Mutations in an antibody Fv designed against a RelE/ParE family toxin

The target was a type II toxin-antitoxin system RelE/ParE family toxin from Ekhidna sp.

Target sequence: MNNYEVEATEAFMNKLLIIIDRIKEDRPTVAKKLRKEILQIVKSLRKMPFRYRQSIYFEDENTRDLIFKGFTIIYEIQNEKVVVFSIVKHQSIP

Starting Fv, numbered sequentially along each chain: VH: EVQLVESGGGLVQPGGSLRLSCAASGFNLRDYGMHWVRQAPGKGLEWVAYIALGEDSIYYADSVKGRFTISADTSKNTAYLQMNSLRAEDTAVYYCAREIDPEEQPAGLGDFFAYWGQGTLVTVSS VL: DIQMTQSPSSLSASVGDRVTITCRASQSIYNFLAWYQQKPGKAPKLLIYSASSLQSGVPSRFSGSRSGTDFTLTISSLQPEDFATYYCQQSFSFPLTFGQGTKVEIK

Predicted structure:
């Protein structure tokens, strides 16, 4: 069972922090919990990253969508590396 | 004034148990995440556990998972660390620590330890 | 898990010296890094959070910076009260991890 190297790009982090900052304005506890949960689920992609479905945003079988709490986390699998490059809201319905 | 006071340390044999307490004042424990961090004699810092009642969140270091339980009692404004099946490598000064205020951080809301107690020594020895 | 590697393990310096301590993360942690100072028999004290933000009450001779996964704590002019052990800590993901520490000693 091989572990993949998981990388969160600066682009992903910038989008995530914008989302977190907006939630923090009214609900700082919710924002803090969400940041932790999203980063932990990103870390979980080190194992079996092909278990999530092929992305609806890209015609590439190596690009996958992870849906979590109304967010879609988009990542690409490159050999033994997972690159998490985007997160979007309102794409939680399959 | 934020203040944290640990208690409950002592000498215990391997396989034994201890419960550490972290009495908090100057803030409501319901509103902040609390951590336990330990330091073996002459060694560095090791994060142990986290609880945040407002988040309904608990996390543990792998080295203590299944043996230690973190909890809190809001009526006493006190966090606890129940330590079971103690081993010699658990010998350390145990600190409780409170996170930095969220408004002092622009975004991200990292877990940074702004307030620390004085520590309580746990010695596990036959 | 994210490993934090500090260098050097120890250094000797004189009052007035510029001191630089580095910490490398085993993966990208963005700016989720803190620096702590610890004197013998005392709890750690937060110096820098979010890689470069100075904690309230900490002298301006302390500064932090980030270049990729490399983080630096700088003391611009070492003072007698700065002889201590310094630790970095990441808060990007659990488990939270510290560097092994850097002891700053008087020369």
């Amino acid at each position: 069972m091989n572990n993949y190297e998981v990388e969160a790009t600066e682009a992903f982090m910038n989008k995530l922090l914008i989302i977190i900052d907006r939630i923090k304005e009214d609900r700082p506890t919710v924002a803090k919990k969400l940041r932790k949960e999203i980063l932990q689920i990103v870390k979980s992609l080190r194992k079996m990253p092909f278990r999530y479905r092929q992305s609806i945003y890209f015609e590439d079988e190596n690009t996958r969508d992870l849906i979590f709490k109304g967010f879609t986390i988009i990542y690409e699998i490159q050999n033994e590396k997972v690159v998490v490059f985007s997160i979007v809201k309102h794409q939680s319905i399959p | 004034e934020v203040q944290l006071v640990e208690s409950g340390g002592g000498l215990v044999q391997p396989g034994g148990s201890l419960r550490l307490s972290c009495a908090a004042s100057g803030f409501n424990l319901r509103d902040y995440g609390m951590h336990w961090v330990r330091q073996a004699p002459g060694k560095g810092l090791e994060w142990v556990a986290y609880i945040a009642l407002g988040e309904d969140s608990i996390y543990y270091a792998d080295s203590v998972k299944g043996r230690f339980t973190i909890s809190a009692d809001t009526s006493k404004n006190t966090a606890y660390l129940q330590m079971n099946s103690l081993r010699a490598e658990d010998t350390a000064v145990y600190y409780c620590a409170r996170e930095i205020d969220p408004e002092e951080q622009p975004a991200g809301l990292g877990d940074f330890f702004a307030y620390w107690g004085q520590g309580t020594l746990v010695t596990v020895s036959s | 898990d994210i490993q934090m590697t500090q260098s050097p393990s120890s250094l000797s310096a004189s009052v007035g010296d510029r001191v630089t301590i580095t910490c490398r993360a085993s993966q990208s942690i963005y700016n989720f890094l803190a620096w702590y100072q610890q004197k013998p028999g005392k709890a750690p004290k937060l110096l820098i959070y979010s890689a470069s933000s100075l904690q309230s009450g900490v002298p301006s001779r302390f500064s932090g910076s980030r270049s990729g996964t490399d983080f630096t704590l700088t003391i611009s002019s070492l003072q007698p009260e700065d002889f201590a052990t310094y630790y970095c800590q990441q808060s990007f993901s659990f488990p939270l991890t510290f560097g092994q520490g850097t002891k700053v000693e008087i020369k």

However plausible, all structures and binding effects described here were computed, not measured.

With phenylalanine in place of heavy-chain Glu99, isoleucine in place of heavy-chain Leu109 and tyrosine in place of light-chain Phe94, predicted binding fell far below that of the starting design. No reliable complex emerged. Glu99 had formed a salt bridge with target Lys32, which phenylalanine cannot do, but the other two positions had also touched the target and might have shared the blame.

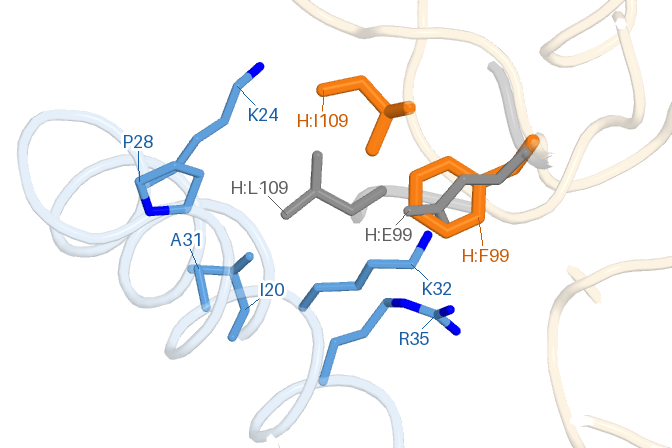
Heavy-chain Ile109 and Phe99, overlaid on the earlier pose near target Lys24 and Lys32, with old side chains gray, new ones orange and target residues blue. Dashes in these pictures mark polar contacts in a single prediction; the text counts only contacts that most of the models share.

A variant with phenylalanine in place of heavy-chain Tyr50 and tryptophan in place of heavy-chain Leu109 showed a large loss in predicted affinity. Its placement was uncertain. Tyr50 had hydrogen-bonded to target Lys36, and phenylalanine lacks the necessary hydroxyl. Leu109 had nestled against target Lys24, Ala31 and Lys32, where tryptophan may have been too bulky.

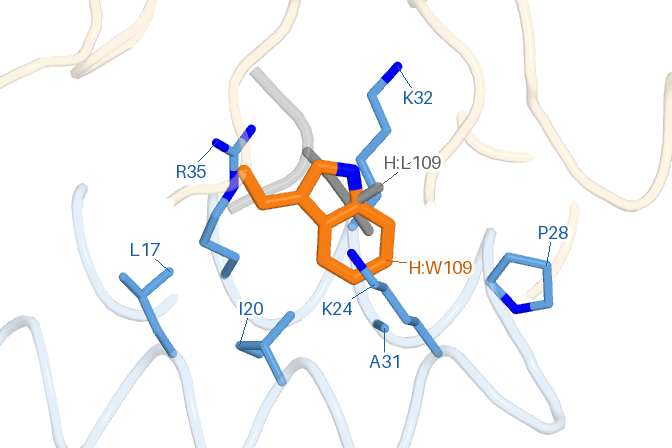
Tryptophan in place of heavy-chain Leu109, with target Lys24, Ala31 and Lys32.

Aspartate in place of heavy-chain Gly108, together with tyrosine in place of heavy-chain Asp111, greatly weakened modelled binding. No dependable pose was found. The Gly108 backbone had hydrogen-bonded to target Arg35, while Asp111 had paired with both Arg35 and Lys36. An acid moved elsewhere in the loop apparently could not replace that pairing.

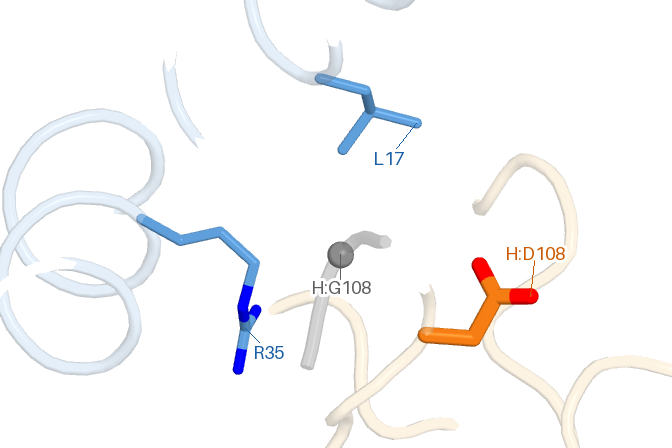
Aspartate in place of heavy-chain Gly108, overlaid on the earlier pose near target Leu17 and Arg35.

With phenylalanine in place of both heavy-chain Tyr50 and heavy-chain Leu109, binding was expected to decrease sharply. The complex was again unresolved. A smaller ring at position 109 brought no rescue, although the missing Tyr50 hydroxyl could have accounted for both results.

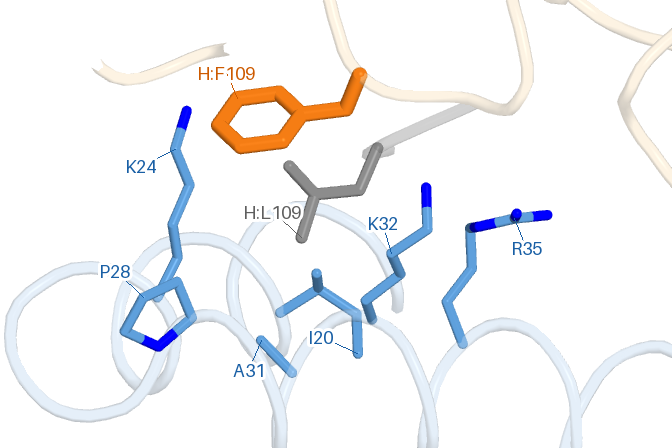
Phenylalanine in place of heavy-chain Leu109, overlaid on the earlier pose near target Lys24, Ala31 and Lys32.

A variant with tyrosine in place of heavy-chain Gln105, lysine in place of heavy-chain Ala107 and valine in place of light-chain Phe92 suffered a large loss in computed affinity. It had no trustworthy pose. Gln105 had bonded to target Lys24 through a backbone contact, and Ala107 had only grazed the target. Phe92 had covered target Met13 and Leu39, a hydrophobic patch that valine may have been too short to fill.

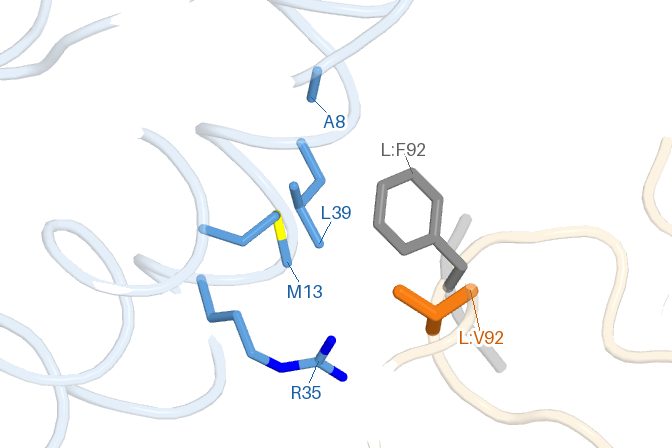
Valine in place of light-chain Phe92, with target Met13, Arg35 and Leu39.

Serine in place of heavy-chain Ala107 strengthened predicted binding, and this variant replaced the starting Fv as the working design. Alanine had brushed target Leu17 and Asp21, whereas serine hydrogen-bonded to Asp21. The heavy-chain Gly108 backbone also switched from target Arg35 to Asp21, and heavy-chain Pro102 lost its backbone bond to target Lys24. A small hydroxyl seemed to suit the nearby carboxylate.

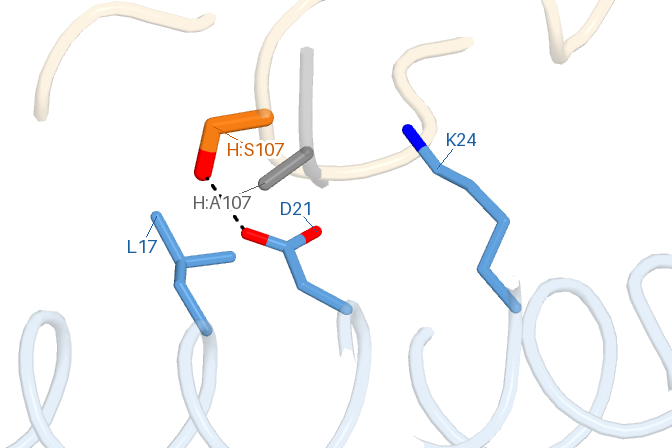
Serine in place of heavy-chain Ala107, with target Leu17, Asp21 and Lys24.

With light-chain threonine in place of Tyr30, glutamate in place of Phe32 and tryptophan in place of Phe94, binding was expected to fall far below that of the working design. No convincing complex formed. Tyr30 and Phe32 had both rested on target Met13 and Leu17, and Phe94 on Lys36. Replacing two rings with polar groups probably cost hydrophobic contact.

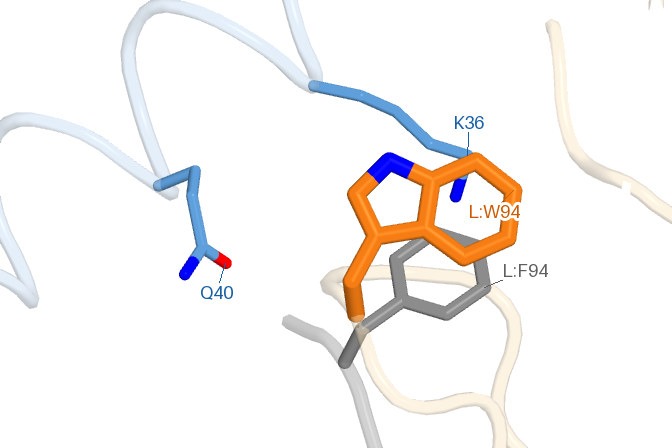
Tryptophan in place of light-chain Phe94, with target Lys36 and Gln40.

The variant with histidine in place of light-chain Tyr30 showed a large loss in predicted affinity. This single mutation left the pose undetermined. Tyrosine had lain against target Glu10, Met13 and Leu17 and hydrogen-bonded to Asn14. The smaller, more polar histidine ring was presumably a poor match for that partly hydrophobic surface.

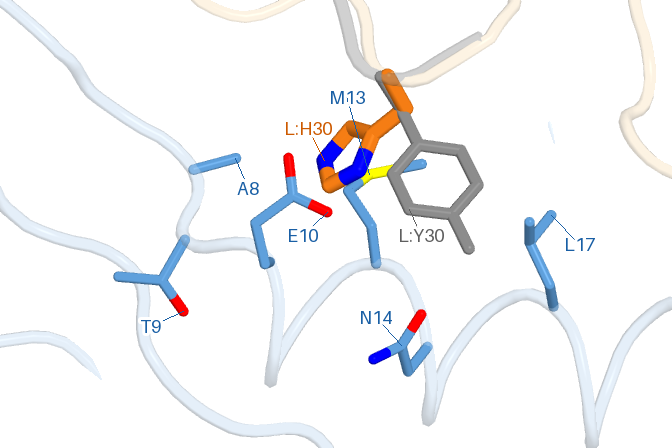
Histidine in place of light-chain Tyr30, overlaid on the earlier pose near target Glu10, Met13, Asn14 and Leu17.

Alanine in place of heavy-chain Ser107, combined with phenylalanine in place of light-chain Tyr30, greatly weakened modelled binding. The reversion removed the serine's bond to target Asp21. Phe30 lay against target Thr9, Glu10 and Met13, giving up Asn14 and Leu17, while target Lys32 exchanged heavy-chain Glu55 for Asp111 as a partner. Given its earlier benefit, losing the serine probably contributed.

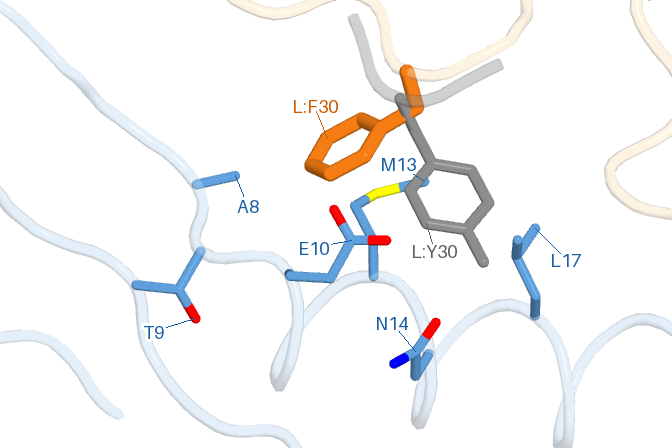
Phenylalanine in place of light-chain Tyr30, with target Thr9, Glu10, Met13 and Asn14.

With asparagine in place of heavy-chain Gly108 and phenylalanine in place of both light-chain Tyr30 and Ser93, binding was expected to increase. All three mutations entered the working design. Ser93 had scarcely reached target Gln40, but Phe93 settled against Leu39, Val42 and Lys43. Phe30 covered target Ala8 through Glu10 and Met13, and light-chain Gln27 gained a bond to the target Val6 backbone. Asn108 made no lasting contact, and the links from heavy-chain Glu55 to target Lys32 and light-chain Ser91 to target Arg35 disappeared. New hydrophobic packing plausibly outweighed those losses, though no mutation was isolated.

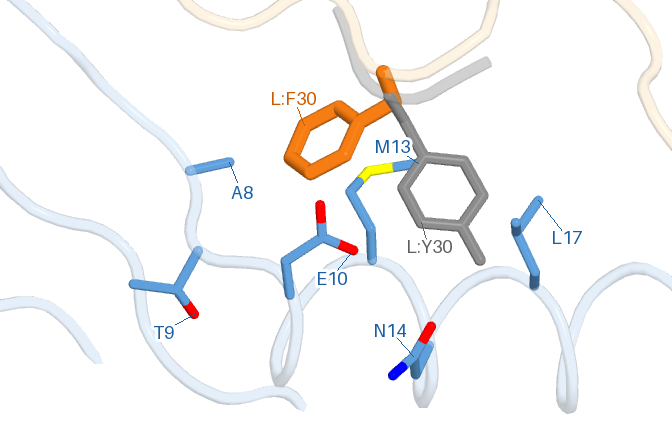
Phenylalanine in place of light-chain Tyr30, with target Ala8, Thr9, Glu10 and Met13.

A variant with lysine in place of heavy-chain Pro106 and aspartate in place of light-chain Asn31 gained predicted affinity and became the working design. Direct contacts did not explain this: position 106 remained at the fringe, near target Asp21 and Lys24, and position 31 had no steady partner before or after. The Glu55 salt bridge and Ser91 backbone bond both returned, suggesting an indirect effect on the loops.

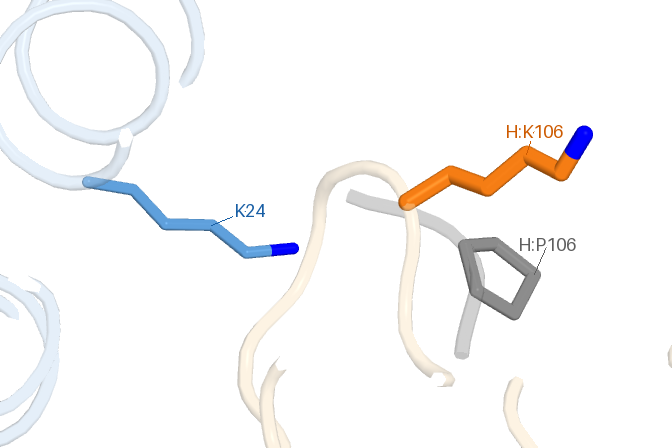
Lysine in place of heavy-chain Pro106, with target Lys24.

Isoleucine in place of heavy-chain Leu109, with tryptophan in place of heavy-chain Asp111, sharply weakened computed binding. No credible pose remained. Leu109 had fitted among target Ile20, Lys24, Ala31 and Lys32, where a differently branched side chain might sit poorly. Tryptophan could not reproduce the aspartate's salt bridges to target Arg35 and Lys36.

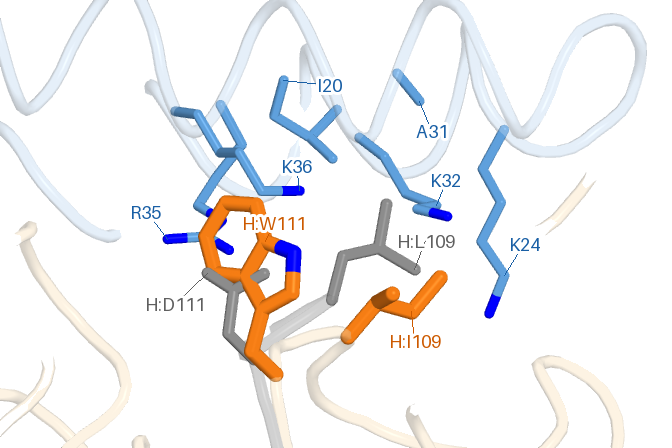
Heavy-chain Ile109 and Trp111, overlaid on the earlier pose near target Lys32, Arg35 and Lys36.

With glutamate in place of heavy-chain Asp111 and tyrosine in place of light-chain Pro95, binding was expected to decrease. The contacts offered no clear reason. Glutamate kept both salt bridges and added one to target Lys32, which also gained a bond from heavy-chain Tyr50. Tyr95, like proline, merely skimmed target Lys43. The longer acid or the loss of proline's rigidity may have carried a cost.

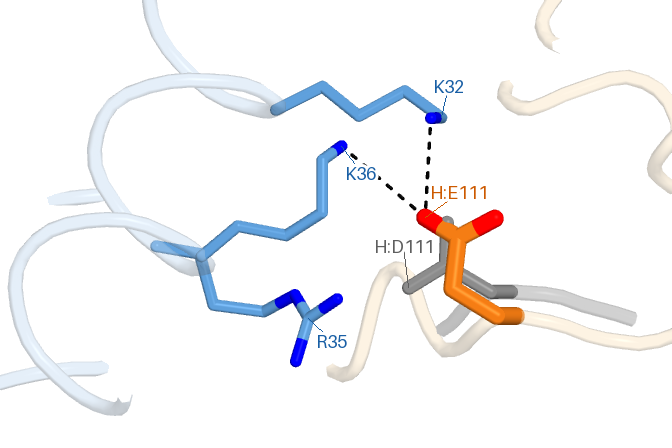
Glutamate in place of heavy-chain Asp111, with target Lys32, Arg35 and Lys36.

A variant with asparagine in place of heavy-chain Ser57, leucine in place of light-chain Phe93 and tyrosine in place of light-chain Pro95 showed a large loss in modelled affinity. Asn57 pressed closer to target Lys33, while Tyr95 made no stable contact. Leu93 kept target Leu39 and gained a backbone bond to Lys36, but lost Val42 and Lys43. Heavy-chain Tyr50 also let go of target Lys36. New contacts elsewhere apparently did not compensate.

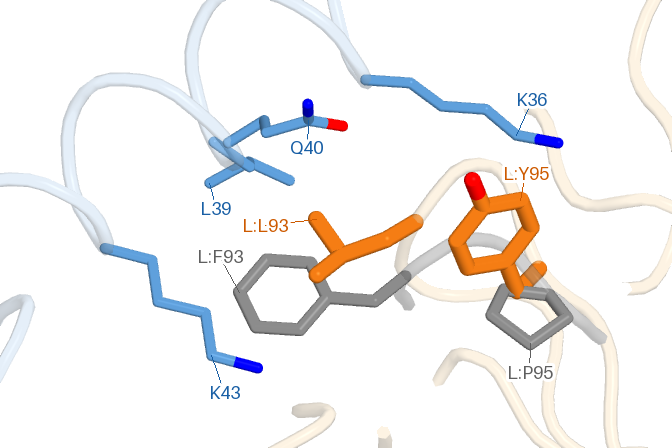
Light-chain Leu93 and Tyr95, with the old binder overlaid on the new pose near target Lys36, Leu39 and Lys43.

Isoleucine in place of heavy-chain Pro102, with leucine in place of light-chain Ser91, weakened predicted binding. Pro102 had touched target Lys32 and made a backbone bond to Lys24, and Ser91 had made one to Arg35. Neither replacement held the target, and heavy-chain Leu109 shifted from target Ala31 and Lys32 toward Arg35. The larger side chains may have disturbed the loops.

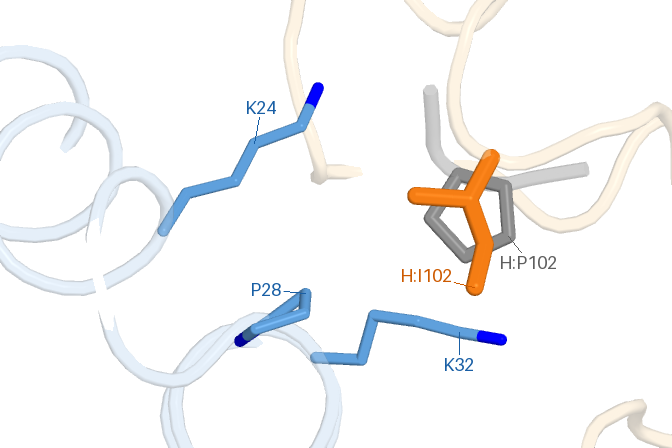
Isoleucine in place of heavy-chain Pro102, with target Lys24, Pro28 and Lys32.

The best design overall therefore carried heavy-chain Lys106, Ser107 and Asn108 and light-chain Phe30, Asp31 and Phe93. It had a confidently modelled interface and was predicted to bind far better than the starting Fv.

Final sequence: VH: EVQLVESGGGLVQPGGSLRLSCAASGFNLRDYGMHWVRQAPGKGLEWVAYIALGEDSIYYADSVKGRFTISADTSKNTAYLQMNSLRAEDTAVYYCAREIDPEEQKSNLGDFFAYWGQGTLVTVSS VL: DIQMTQSPSSLSASVGDRVTITCRASQSIFDFLAWYQQKPGKAPKLLIYSASSLQSGVPSRFSGSRSGTDFTLTISSLQPEDFATYYCQQSFFFPLTFGQGTKVEIK

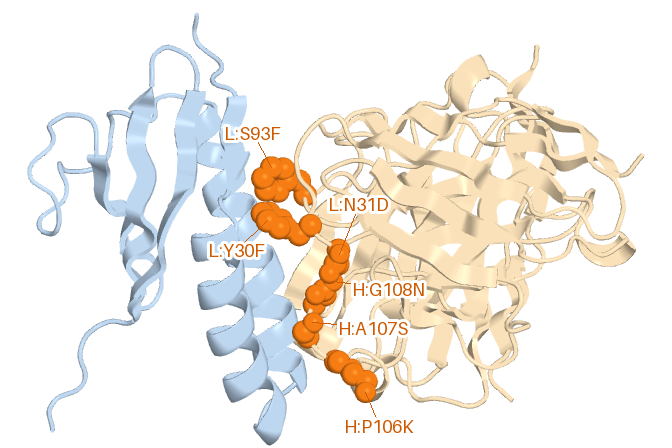
The final complex, with the target pale blue, the binder pale orange and the mutated side chains as orange spheres.

The predictions favored acids facing the target's basic residues: heavy-chain Glu55, Glu99 and Asp111 against Lys32, Arg35 and Lys36, supported by heavy-chain Tyr50, and light-chain Asp1 against Lys43. They favored leucine at heavy-chain 109, beside target Ile20 and Ala31, and a small polar residue at heavy-chain 107, although the final serine rested against target Asp21 without its earlier hydrogen bond. Light-chain phenylalanines at 30, 32, 92, 93 and 94 covered the surface around target Met13, Leu39, Gln40 and Val42.

The predictions disfavored histidine at light-chain 30. Variants that removed the heavy-chain Tyr50 hydroxyl, replaced heavy-chain Glu99, Leu109 or Asp111, shrank the light-chain rings, or altered heavy-chain Pro102 or light-chain Ser91 or Pro95 also fared worse. Those mutations always came in combination, so each was a caution rather than an established cause.